# Reshaping a nanobody against a Yersinia protein

Picture a methionine on a helix, with three side chains of a nanobody loop resting against it. It sat within our largely helical site on a carboxymuconolactone decarboxylase-like domain-containing protein from Yersinia. Every structure and outcome here came from computation, with no binding measured.

Here is the target: MVEQRLYFSKLSPATYEALVSASMSLDKSSLPKMLIELIFMRVSQINGCAFCLDMHGKFLRNHGFDNAKMDVIAGWKLSNLFSEAERAALDWAEAVTHITTSGTPDSTFNALKAHFTDTQISDLTFAISIMNAFNRLAVSLRQ

And here is the starting nanobody: QVQLQESGGGLVQPGGSLRLSCAASGTDYGLKYGGWYRQAPGKERELVASIFYYAWPNYAESVEGRFTISRDNVKNTLYLQMNSLKPEDTAMYYCRDRQTGSWGQGTQVTVSS

Structure prediction before any mutation:
């Protein structure tokens, strides 16, 4: 087991609580909760957050997410197990997570409009951003 | 709305241990942001421990090192392991779903020789 560097939730409690509150506000989104959790899982795979992968994987499986679909999330581009809405959201999640290299292409963004309202796209982008924030904290401070 | 039921309270001697449980029902998603609170007679209710999902537990200074909060994702159950109990830990203990603001009815912990 890799040794924890700093216990950020205890050391920076006000900032941690604010980030938790932002995350919990997504429960009010009209985005399907299982879509948000799918996005959390994919972002956590990209960032290599073992702690977050365990958390969100357990959440998905405990709420009926299919194991075969779980196994192929990273290969979603070549899988027929994901709806067109899920594929658009996954593509956006990858683009936003890799923002320094992807350039968040117009084609990836515009594909979202076939499936999501402007408010839902905003919420999706917040979900991706918040998960990246938690991943960065957990990975860098070795939770 | 989530329904919360605490259990595990009781009378224990100083230095003893108790494990409190809080079962969430009425939803599959209860206690994602869960907390244990306590209220001694004549005192305000205070946060004892909190946990987000299954991670990053925080504790009141007075219980740090003696109490451990945890959550069972499968059972949707929040736990508080209380070790090295002291008379000042005597209180009614409440489970809270911190997202919805819902409370359990409480379980009494009494530490006395």
């Amino acid at each position: 087991m890799v040794e924890q560097r700093l216990y950020f939730s205890k050391l920076s409690p006000a900032t941690y609580e604010a980030l938790v509150s932002a995350s919990m506000s997504l429960d009010k989104s009209s985005l399907p909760k299982m879509l948000i959790e799918l996005i959390f899982m994919r972002v956590s795979q990209i960032n290599g957050c073992a702690f977050c992968l365990d958390m969100h994987g357990k959440f998905l499986r405990n709420h009926g997410f299919d194991n075969a679909k779980m196994d192929v999330i990273a290969g979603w581009k070549l899988s027929n197990l994901f709806s067109e809405a899920e594929r658009a959201a996954l593509d956006w999640a990858e683009a936003v997570t890799h923002i320094t290299t992807s350039g968040t292409p117009d084609s990836t963004f515009n594909a979202l409009k076939a499936h999501f309202t402007d408010t839902q796209i905003s919420d999706l982008t917040f979900a991706i951003s918040i998960m990246n924030a938690f991943n960065r904290l957990a990975v860098s401070l070795r939770q | 709305q989530v329904q919360l039921q605490e259990s595990g309270g009781g009378l224990v001697q100083p230095g003893g241990s108790l494990r409190l449980s809080c079962a969430a029902s009425g939803t599959d998603y209860g206690l994602k942001y869960g907390g244990w609170y306590r209220q001694a007679p004549g005192k305000e209710r205070e946060l004892v421990a909190s946990i987000f999902y299954y991670a990053w537990p925080n504790y009141a200074e007075s219980v740090e090192g003696r109490f451990t909060i945890s959550r069972d994702n499968v059972k949707n159950t929040l736990y508080l392991q209380m070790n090295s109990l002291k008379p000042e830990d005597t209180a009614m203990y409440y489970c809270r779903d911190r997202q919805t603001g819902s409370w359990g009815q409480g379980t009494q912990v009494t530490v006395s020789s």

Numbering runs sequentially along each chain, without an antibody scheme. Mutated residues are always the binder's, and their contact partners the target's. Each trial was built on and compared with the working design, the best so far.

## Trial 1: asparagine in place of Tyr29, proline in place of Lys32, glycine in place of Asn58

We began in CDR1, where Tyr29 lay against target Lys33, Phe59 and His63, and Lys32 touched Met24 and Phe59 while pairing with Asp27. In CDR2, Asn58 hydrogen-bonded to Ser9. The variant came out far behind in the prediction. No reliable pose emerged, perhaps because three contacting side chains went at once.

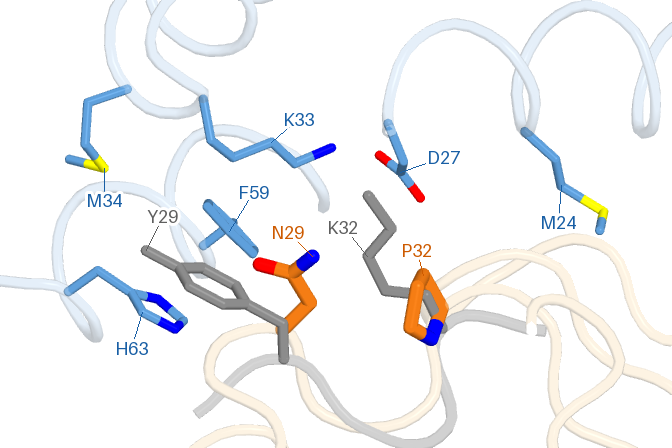
Asparagine at 29 and proline at 32 near target Asp27, Phe59 and His63, with old side chains gray, new ones orange and target residues blue. Only one of the repeated predictions is pictured each time, with dashes for its possible hydrogen bonds; some don't hold up in repeat predictions, and the text doesn't count them.

## Trial 2: tyrosine in place of Phe52, aspartate in place of Asn58, leucine in place of Arg98

Phe52, in CDR2, nestled against Val20, Met24 and Phe134. Asn58 held Ser9, and CDR3's Arg98 grazed Glu17. The prediction put this trio far behind, without a dependable pose. A hydroxyl may have suited that greasy patch poorly.

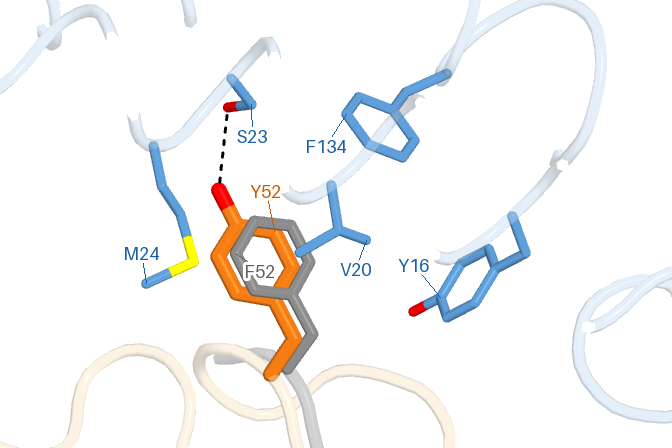
Tyrosine at 52 with target Val20, Met24 and Phe134.

## Trial 3: asparagine in place of Tyr33, valine in place of Phe52

Both rings covered Val20 and Met24, and Tyr33 also hydrogen-bonded to Glu17. This pair came out far behind, and the model could not settle its position. Smaller side chains probably left that hydrophobic surface uncovered.

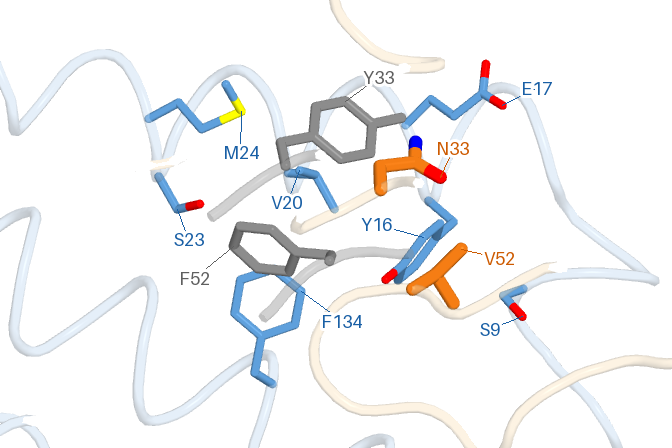
Asparagine at 33 and valine at 52 with target Glu17, Val20 and Met24.

## Trial 4: leucine in place of Phe52, isoleucine in place of Tyr54

Phe52 filled its hydrophobic patch, while Tyr54 leaned on our opening methionine, target Met55. The variant came out behind in the prediction, its placement uncertain. Hydrophobicity alone apparently could not replace these two rings together.

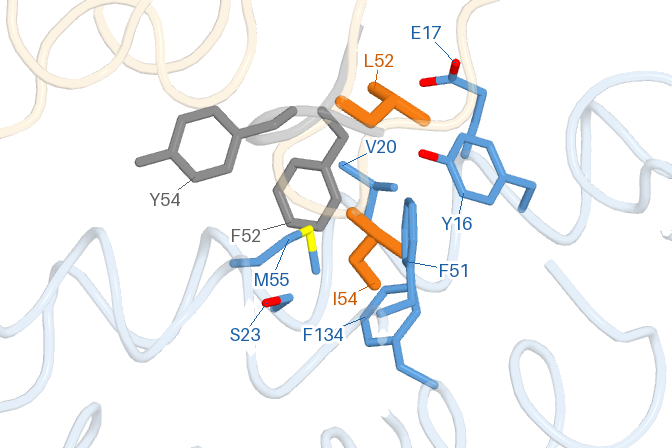
Leucine at 52 and isoleucine at 54, overlaid on the earlier pose, with target Val20, Met55 and Phe134.

## Trial 5: methionine in place of Trp56, glycine in place of Gln99

Trp56 reached from CDR2 to Phe8, Tyr16, Phe51, Met55 and Phe134, and Gln99 in CDR3 touched Met24. This pair came out ahead in the prediction and became the working design.

Met56 kept Phe8, Tyr16 and Phe51 and added Gln143, while Gly99 barely met the target. Binder Lys32 gained a salt bridge to Glu37. Flexible methionine may have fitted the aromatic cluster more comfortably, though either mutation could have been responsible.

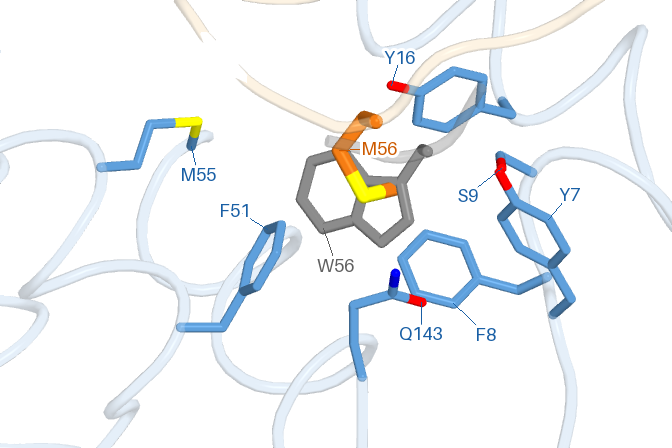
Methionine at 56 with target Phe8, Tyr16, Phe51 and Gln143.

## Trial 6: threonine in place of Gly30, aspartate in place of Tyr54

Gly30, in CDR1, had no steady partner, and Tyr54 now rested on target Lys58. Ahead in the prediction, this variant became the working design.

Thr30 touched Phe59 and hydrogen-bonded to His63, and Asp54 formed a salt bridge with Lys58. Either addition could have outweighed the contacts lost by binder Asp28 and Tyr29.

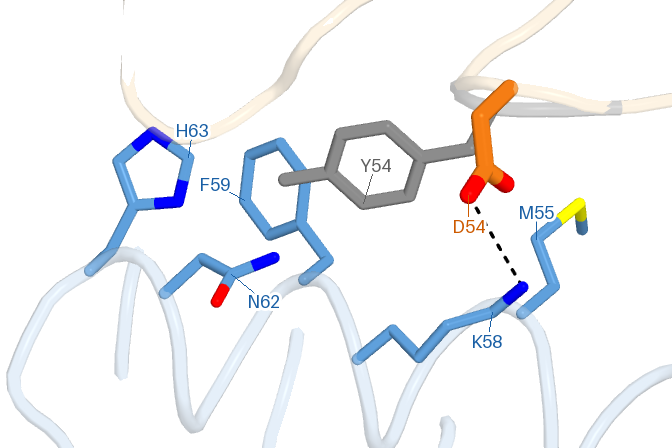
Aspartate at 54 with target Met55 and Lys58.

## Trial 7: aspartate in place of Lys32, isoleucine in place of Met56, arginine in place of Gly99

Lys32 paired with Asp27, Met56 lay among Tyr7, Phe8, Tyr16 and Phe51, and Gly99 brushed Met24. The result came out far behind, with no trustworthy pose. Think about charge: an aspartate facing Asp27 would be expected to repel it.

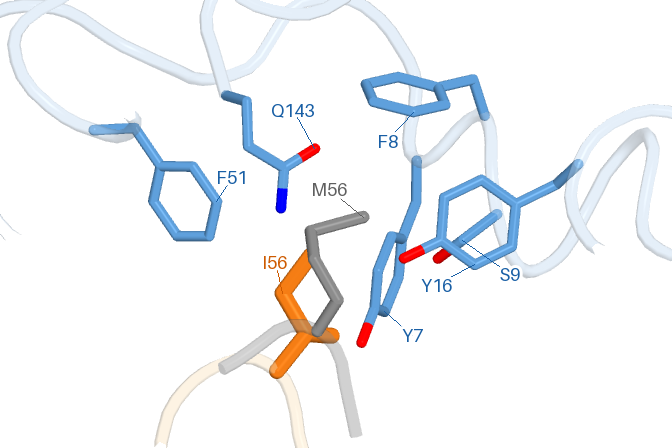
Isoleucine at 56 with target Tyr7, Phe8, Tyr16 and Phe51.

## Trial 8: lysine in place of Met56, tyrosine in place of Asn58, lysine in place of Arg98

Met56 occupied the aromatic cluster, Asn58 held Ser9, and Arg98 now formed a salt bridge with Glu17. In the prediction, these mutations came out far behind. Lys56 kept only Tyr7, Tyr58 found no steady partner, and Lys98 merely skimmed Glu17. The cluster probably accommodated a charged tip poorly.

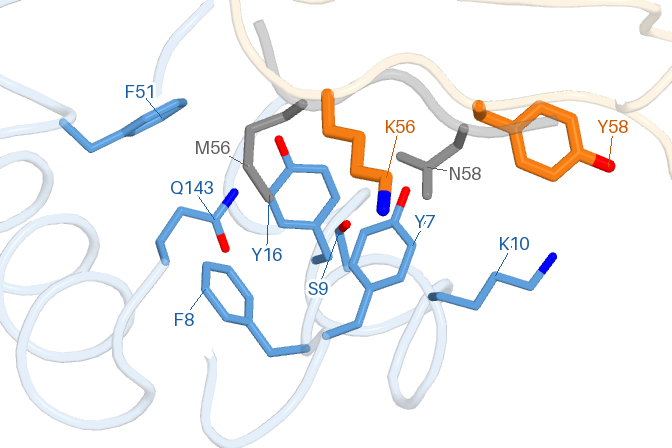
Lysine at 56 and tyrosine at 58 with target Tyr7, Ser9 and Phe51.

## Trial 9: isoleucine in place of Thr30, tryptophan in place of Pro57, leucine in place of Asn58

All three originals made hydrogen bonds: Thr30 to His63, Pro57's backbone to Tyr7, and Asn58 to Ser9. The prediction left the variant far behind. Ile30 touched Phe59 and His63, Trp57 grazed Tyr7 and Ser9, and Leu58 met Glu17. Those hydrogen bonds were gone, a likely cost.

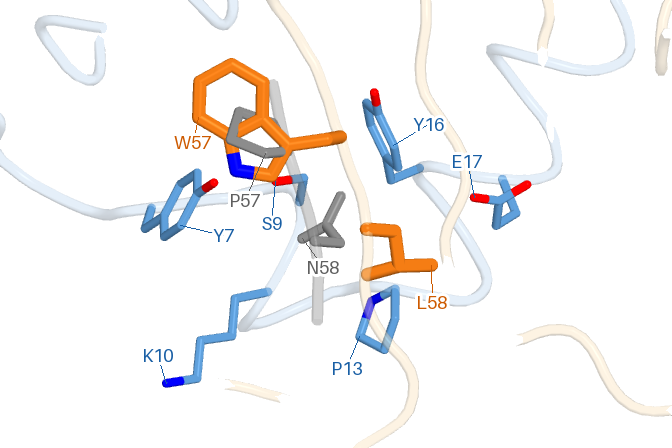
Tryptophan at 57 and leucine at 58 with target Tyr7, Ser9 and Glu17.

## Trial 10: threonine in place of Ala55, serine in place of Arg98

Ala55, in CDR2, sat against Phe51, and Arg98 paired with Glu17. Together the mutations came out far behind. Thr55 still touched Phe51, but Ser98 lost its partner and binder Phe52 slipped off Phe134. The branched threonine may have displaced the loop.

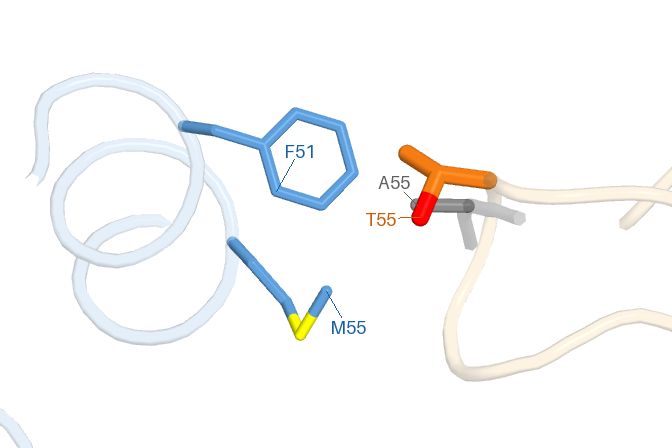
Threonine at 55 with target Phe51 and Met55.

## Trial 11: tryptophan in place of Phe52, tryptophan in place of Tyr53

Phe52 touched Val20, Met24 and Phe134. Its neighbor Tyr53 hydrogen-bonded to Glu37 and lay against target Met55, His56 and Phe59. The double tryptophan came out far behind in the prediction. Trp52 traded Phe134 for Met55, and Trp53 lost Glu37 and His56, suggesting that the larger rings seated poorly.

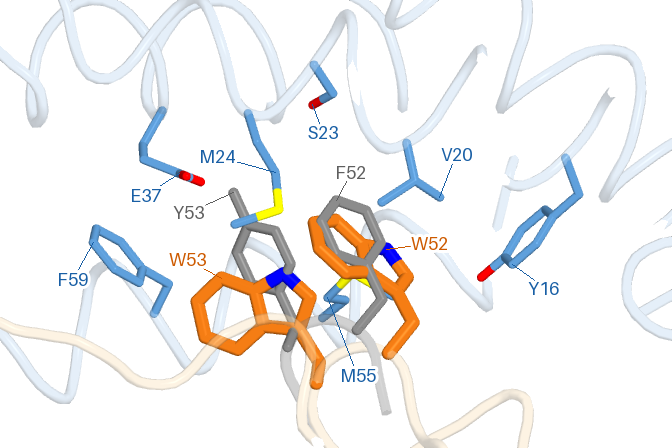
Tryptophans at 52 and 53 with target Val20, Glu37, Met55 and Phe59.

## Trial 12: glutamine in place of Asn58, leucine in place of Arg98

Again, Asn58 held Ser9 and Arg98 paired with Glu17. This variant came out about level, so the working design stayed. Gln58 hydrogen-bonded to Ser9's backbone and touched Tyr16, while Leu98 had no steady contact. Either the salt bridge mattered little or glutamine made up for it.

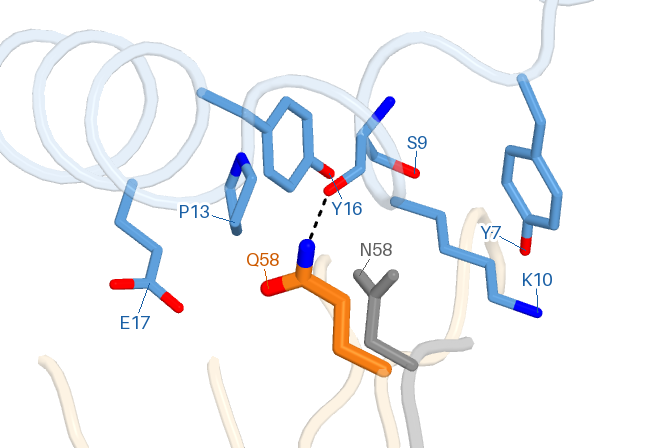
Glutamine at 58 with target Ser9 and Tyr16.

## Trial 13: arginine in place of Lys32, tyrosine in place of Phe52, tryptophan in place of Tyr53

Lys32 paired with Asp27, Phe52 filled its patch, and Tyr53 bonded to Glu37. These conservative swaps came out far behind in the prediction. Arg32 kept Asp27 but approached the like charge of target Lys33, Tyr52 retained only Val20, and Trp53 lost Glu37. Each could have contributed.

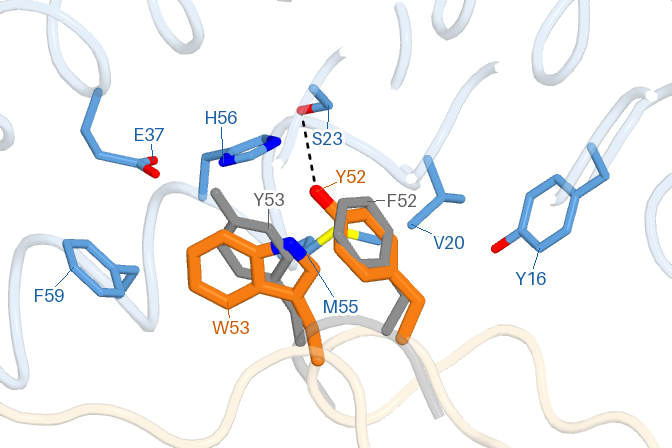
Tyrosine at 52 and tryptophan at 53 with target Val20, Glu37 and Phe59.

## Trial 14: glutamate in place of Tyr53, isoleucine in place of Pro57

Tyr53 bonded to Glu37, and Pro57's backbone to Tyr7. The pair came out far behind, with no credible placement. Glutamate would have brought negative charge toward Glu37, and losing proline may have loosened the loop.

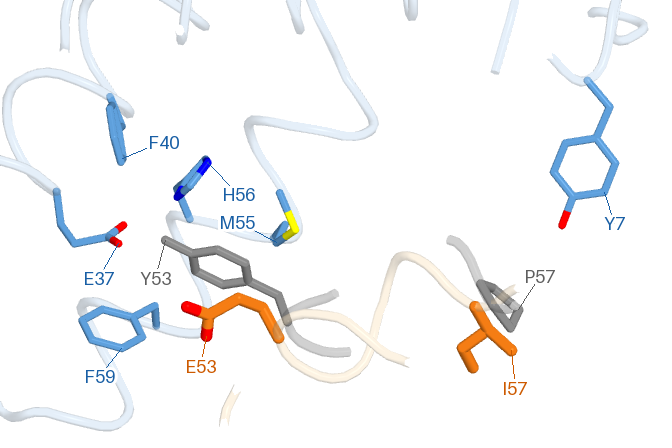
Glutamate at 53 and isoleucine at 57 with target Tyr7 and Glu37.

## Trial 15: arginine in place of Tyr53, threonine in place of Gly99

Tyr53 spanned Glu37, Met55, His56 and Phe59, while Gly99 hardly touched Met24. The prediction placed this variant far behind. Thr99 remained marginal. Arg53 formed a salt bridge with Glu37 but lost His56 and Phe59, and binder Thr30 lost its contacts. Charge pairing apparently could not replace the ring's packing.

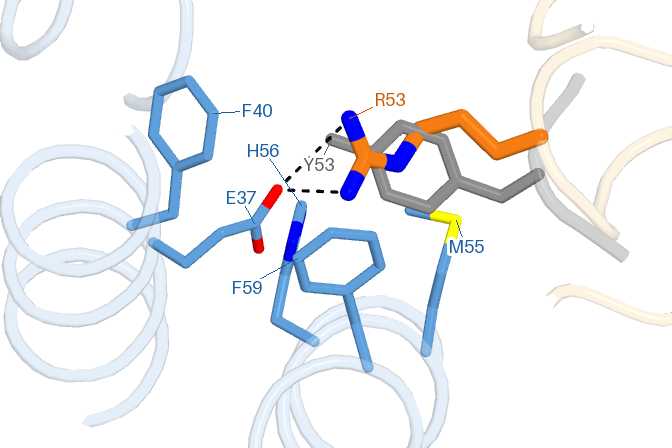
Arginine at 53 with target Glu37, Met55, His56 and Phe59.

## Trial 16: phenylalanine in place of Pro57, histidine in place of Arg98

Pro57 bonded to Tyr7, and Arg98 to Glu17. Here the variant came out behind. Phe57 preserved the backbone bond, but His98 had no steady partner, and the binder's Phe52 and Asp54 lost Phe134 and Lys58 respectively. Perhaps proline had helped shape CDR2.

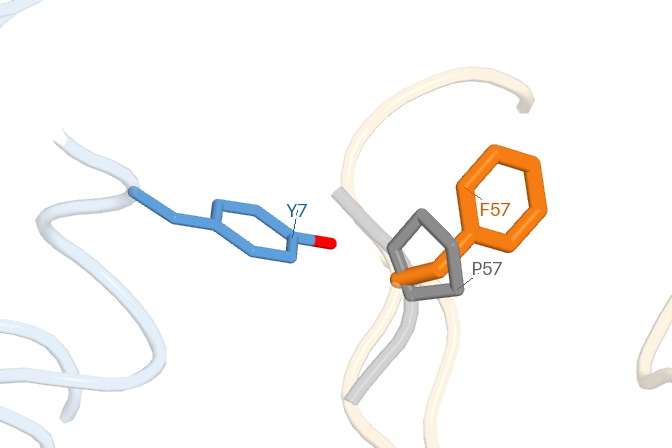
Phenylalanine at 57 with target Tyr7.

## Trial 17: threonine in place of Tyr53, phenylalanine in place of Asp54, phenylalanine in place of Pro57

These CDR2 residues held Glu37, Lys58 and Tyr7, in that order. Their replacements came out far behind in the prediction, with no convincing pose. Removing a broadly packed ring and a salt bridge together was probably costly.

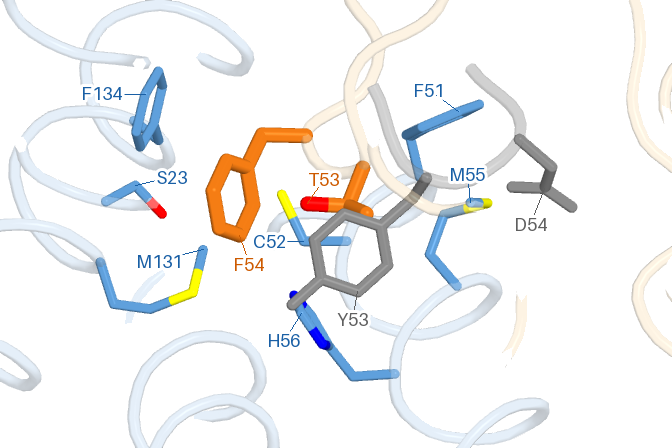
Threonine at 53 and phenylalanine at 54 with target Phe51, Met55 and His56.

## Trial 18: phenylalanine in place of Tyr29, proline in place of Leu31, methionine in place of Gly34

None of these CDR1 residues steadily touched the target in the working design. The trio came out ahead in the prediction and was kept.

Phe29 settled against target Lys33, Met34, Phe59 and His63. Binder Thr30 bonded to His63 through its backbone, and Lys32 regained Glu37. The binder's Pro31 and Met34 made no steady contact. They may have shaped the loop, so the new ring cannot take sole credit.

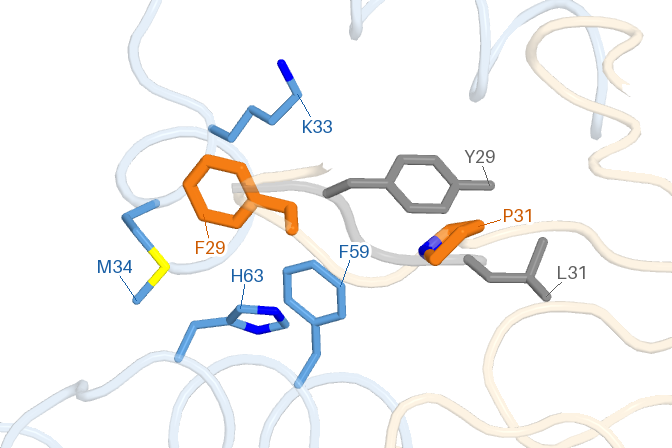
Phenylalanine at 29 and proline at 31, with the old binder overlaid on the new pose, near target Lys33, Met34, Phe59 and His63.

## What this target wants from a binder

The best design combined the mutations of trials 5, 6 and 18. It came out far ahead of the start in the prediction, with a confidently modelled interface.

Here is its sequence: QVQLQESGGGLVQPGGSLRLSCAASGTDFTPKYMGWYRQAPGKERELVASIFYDAMPNYAESVEGRFTISRDNVKNTLYLQMNSLKPEDTAMYYCRDRGTGSWGQGTQVTVSS

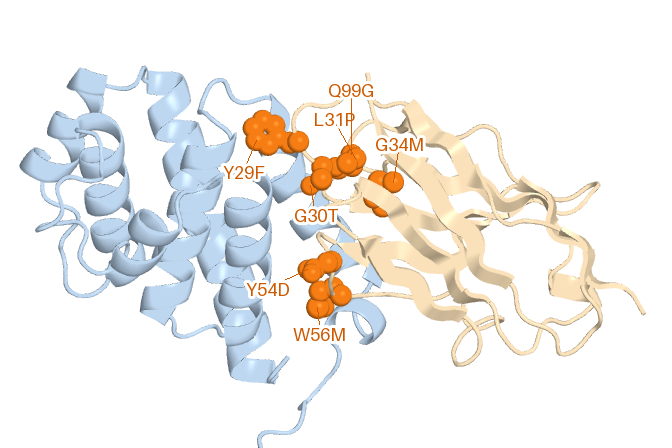
The final complex, with the target pale blue, the binder pale orange and side chains differing from the start as orange spheres.

So what did the predictions favor? CDR2 supplied the core: phenylalanine at 52 against Val20 and Phe134, and tyrosine at 53 to combine packing with a hydrogen bond to Glu37. Small alanine at 55 met Phe51, and flexible methionine at 56 fitted the aromatic cluster. Around them, aspartate at 54 paired with Lys58, proline at 57 bonded to Tyr7, and asparagine or glutamine at 58 held Ser9.

In CDR1, the predictions favored phenylalanine at 29 against Phe59, threonine at 30 beside His63, lysine at 32 for Asp27 and Glu37, and tyrosine at 33 over Val20 and Met24. CDR3 made little contact, and its salt bridge appeared negotiable.

They disfavored replacing the rings at 52 and 53, putting acids opposite Asp27 or Glu37, placing charge in the aromatic cluster, and giving up the hydrogen bonds to Tyr7 and Ser9. Because every trial combined mutations, each single-position preference remains an inference.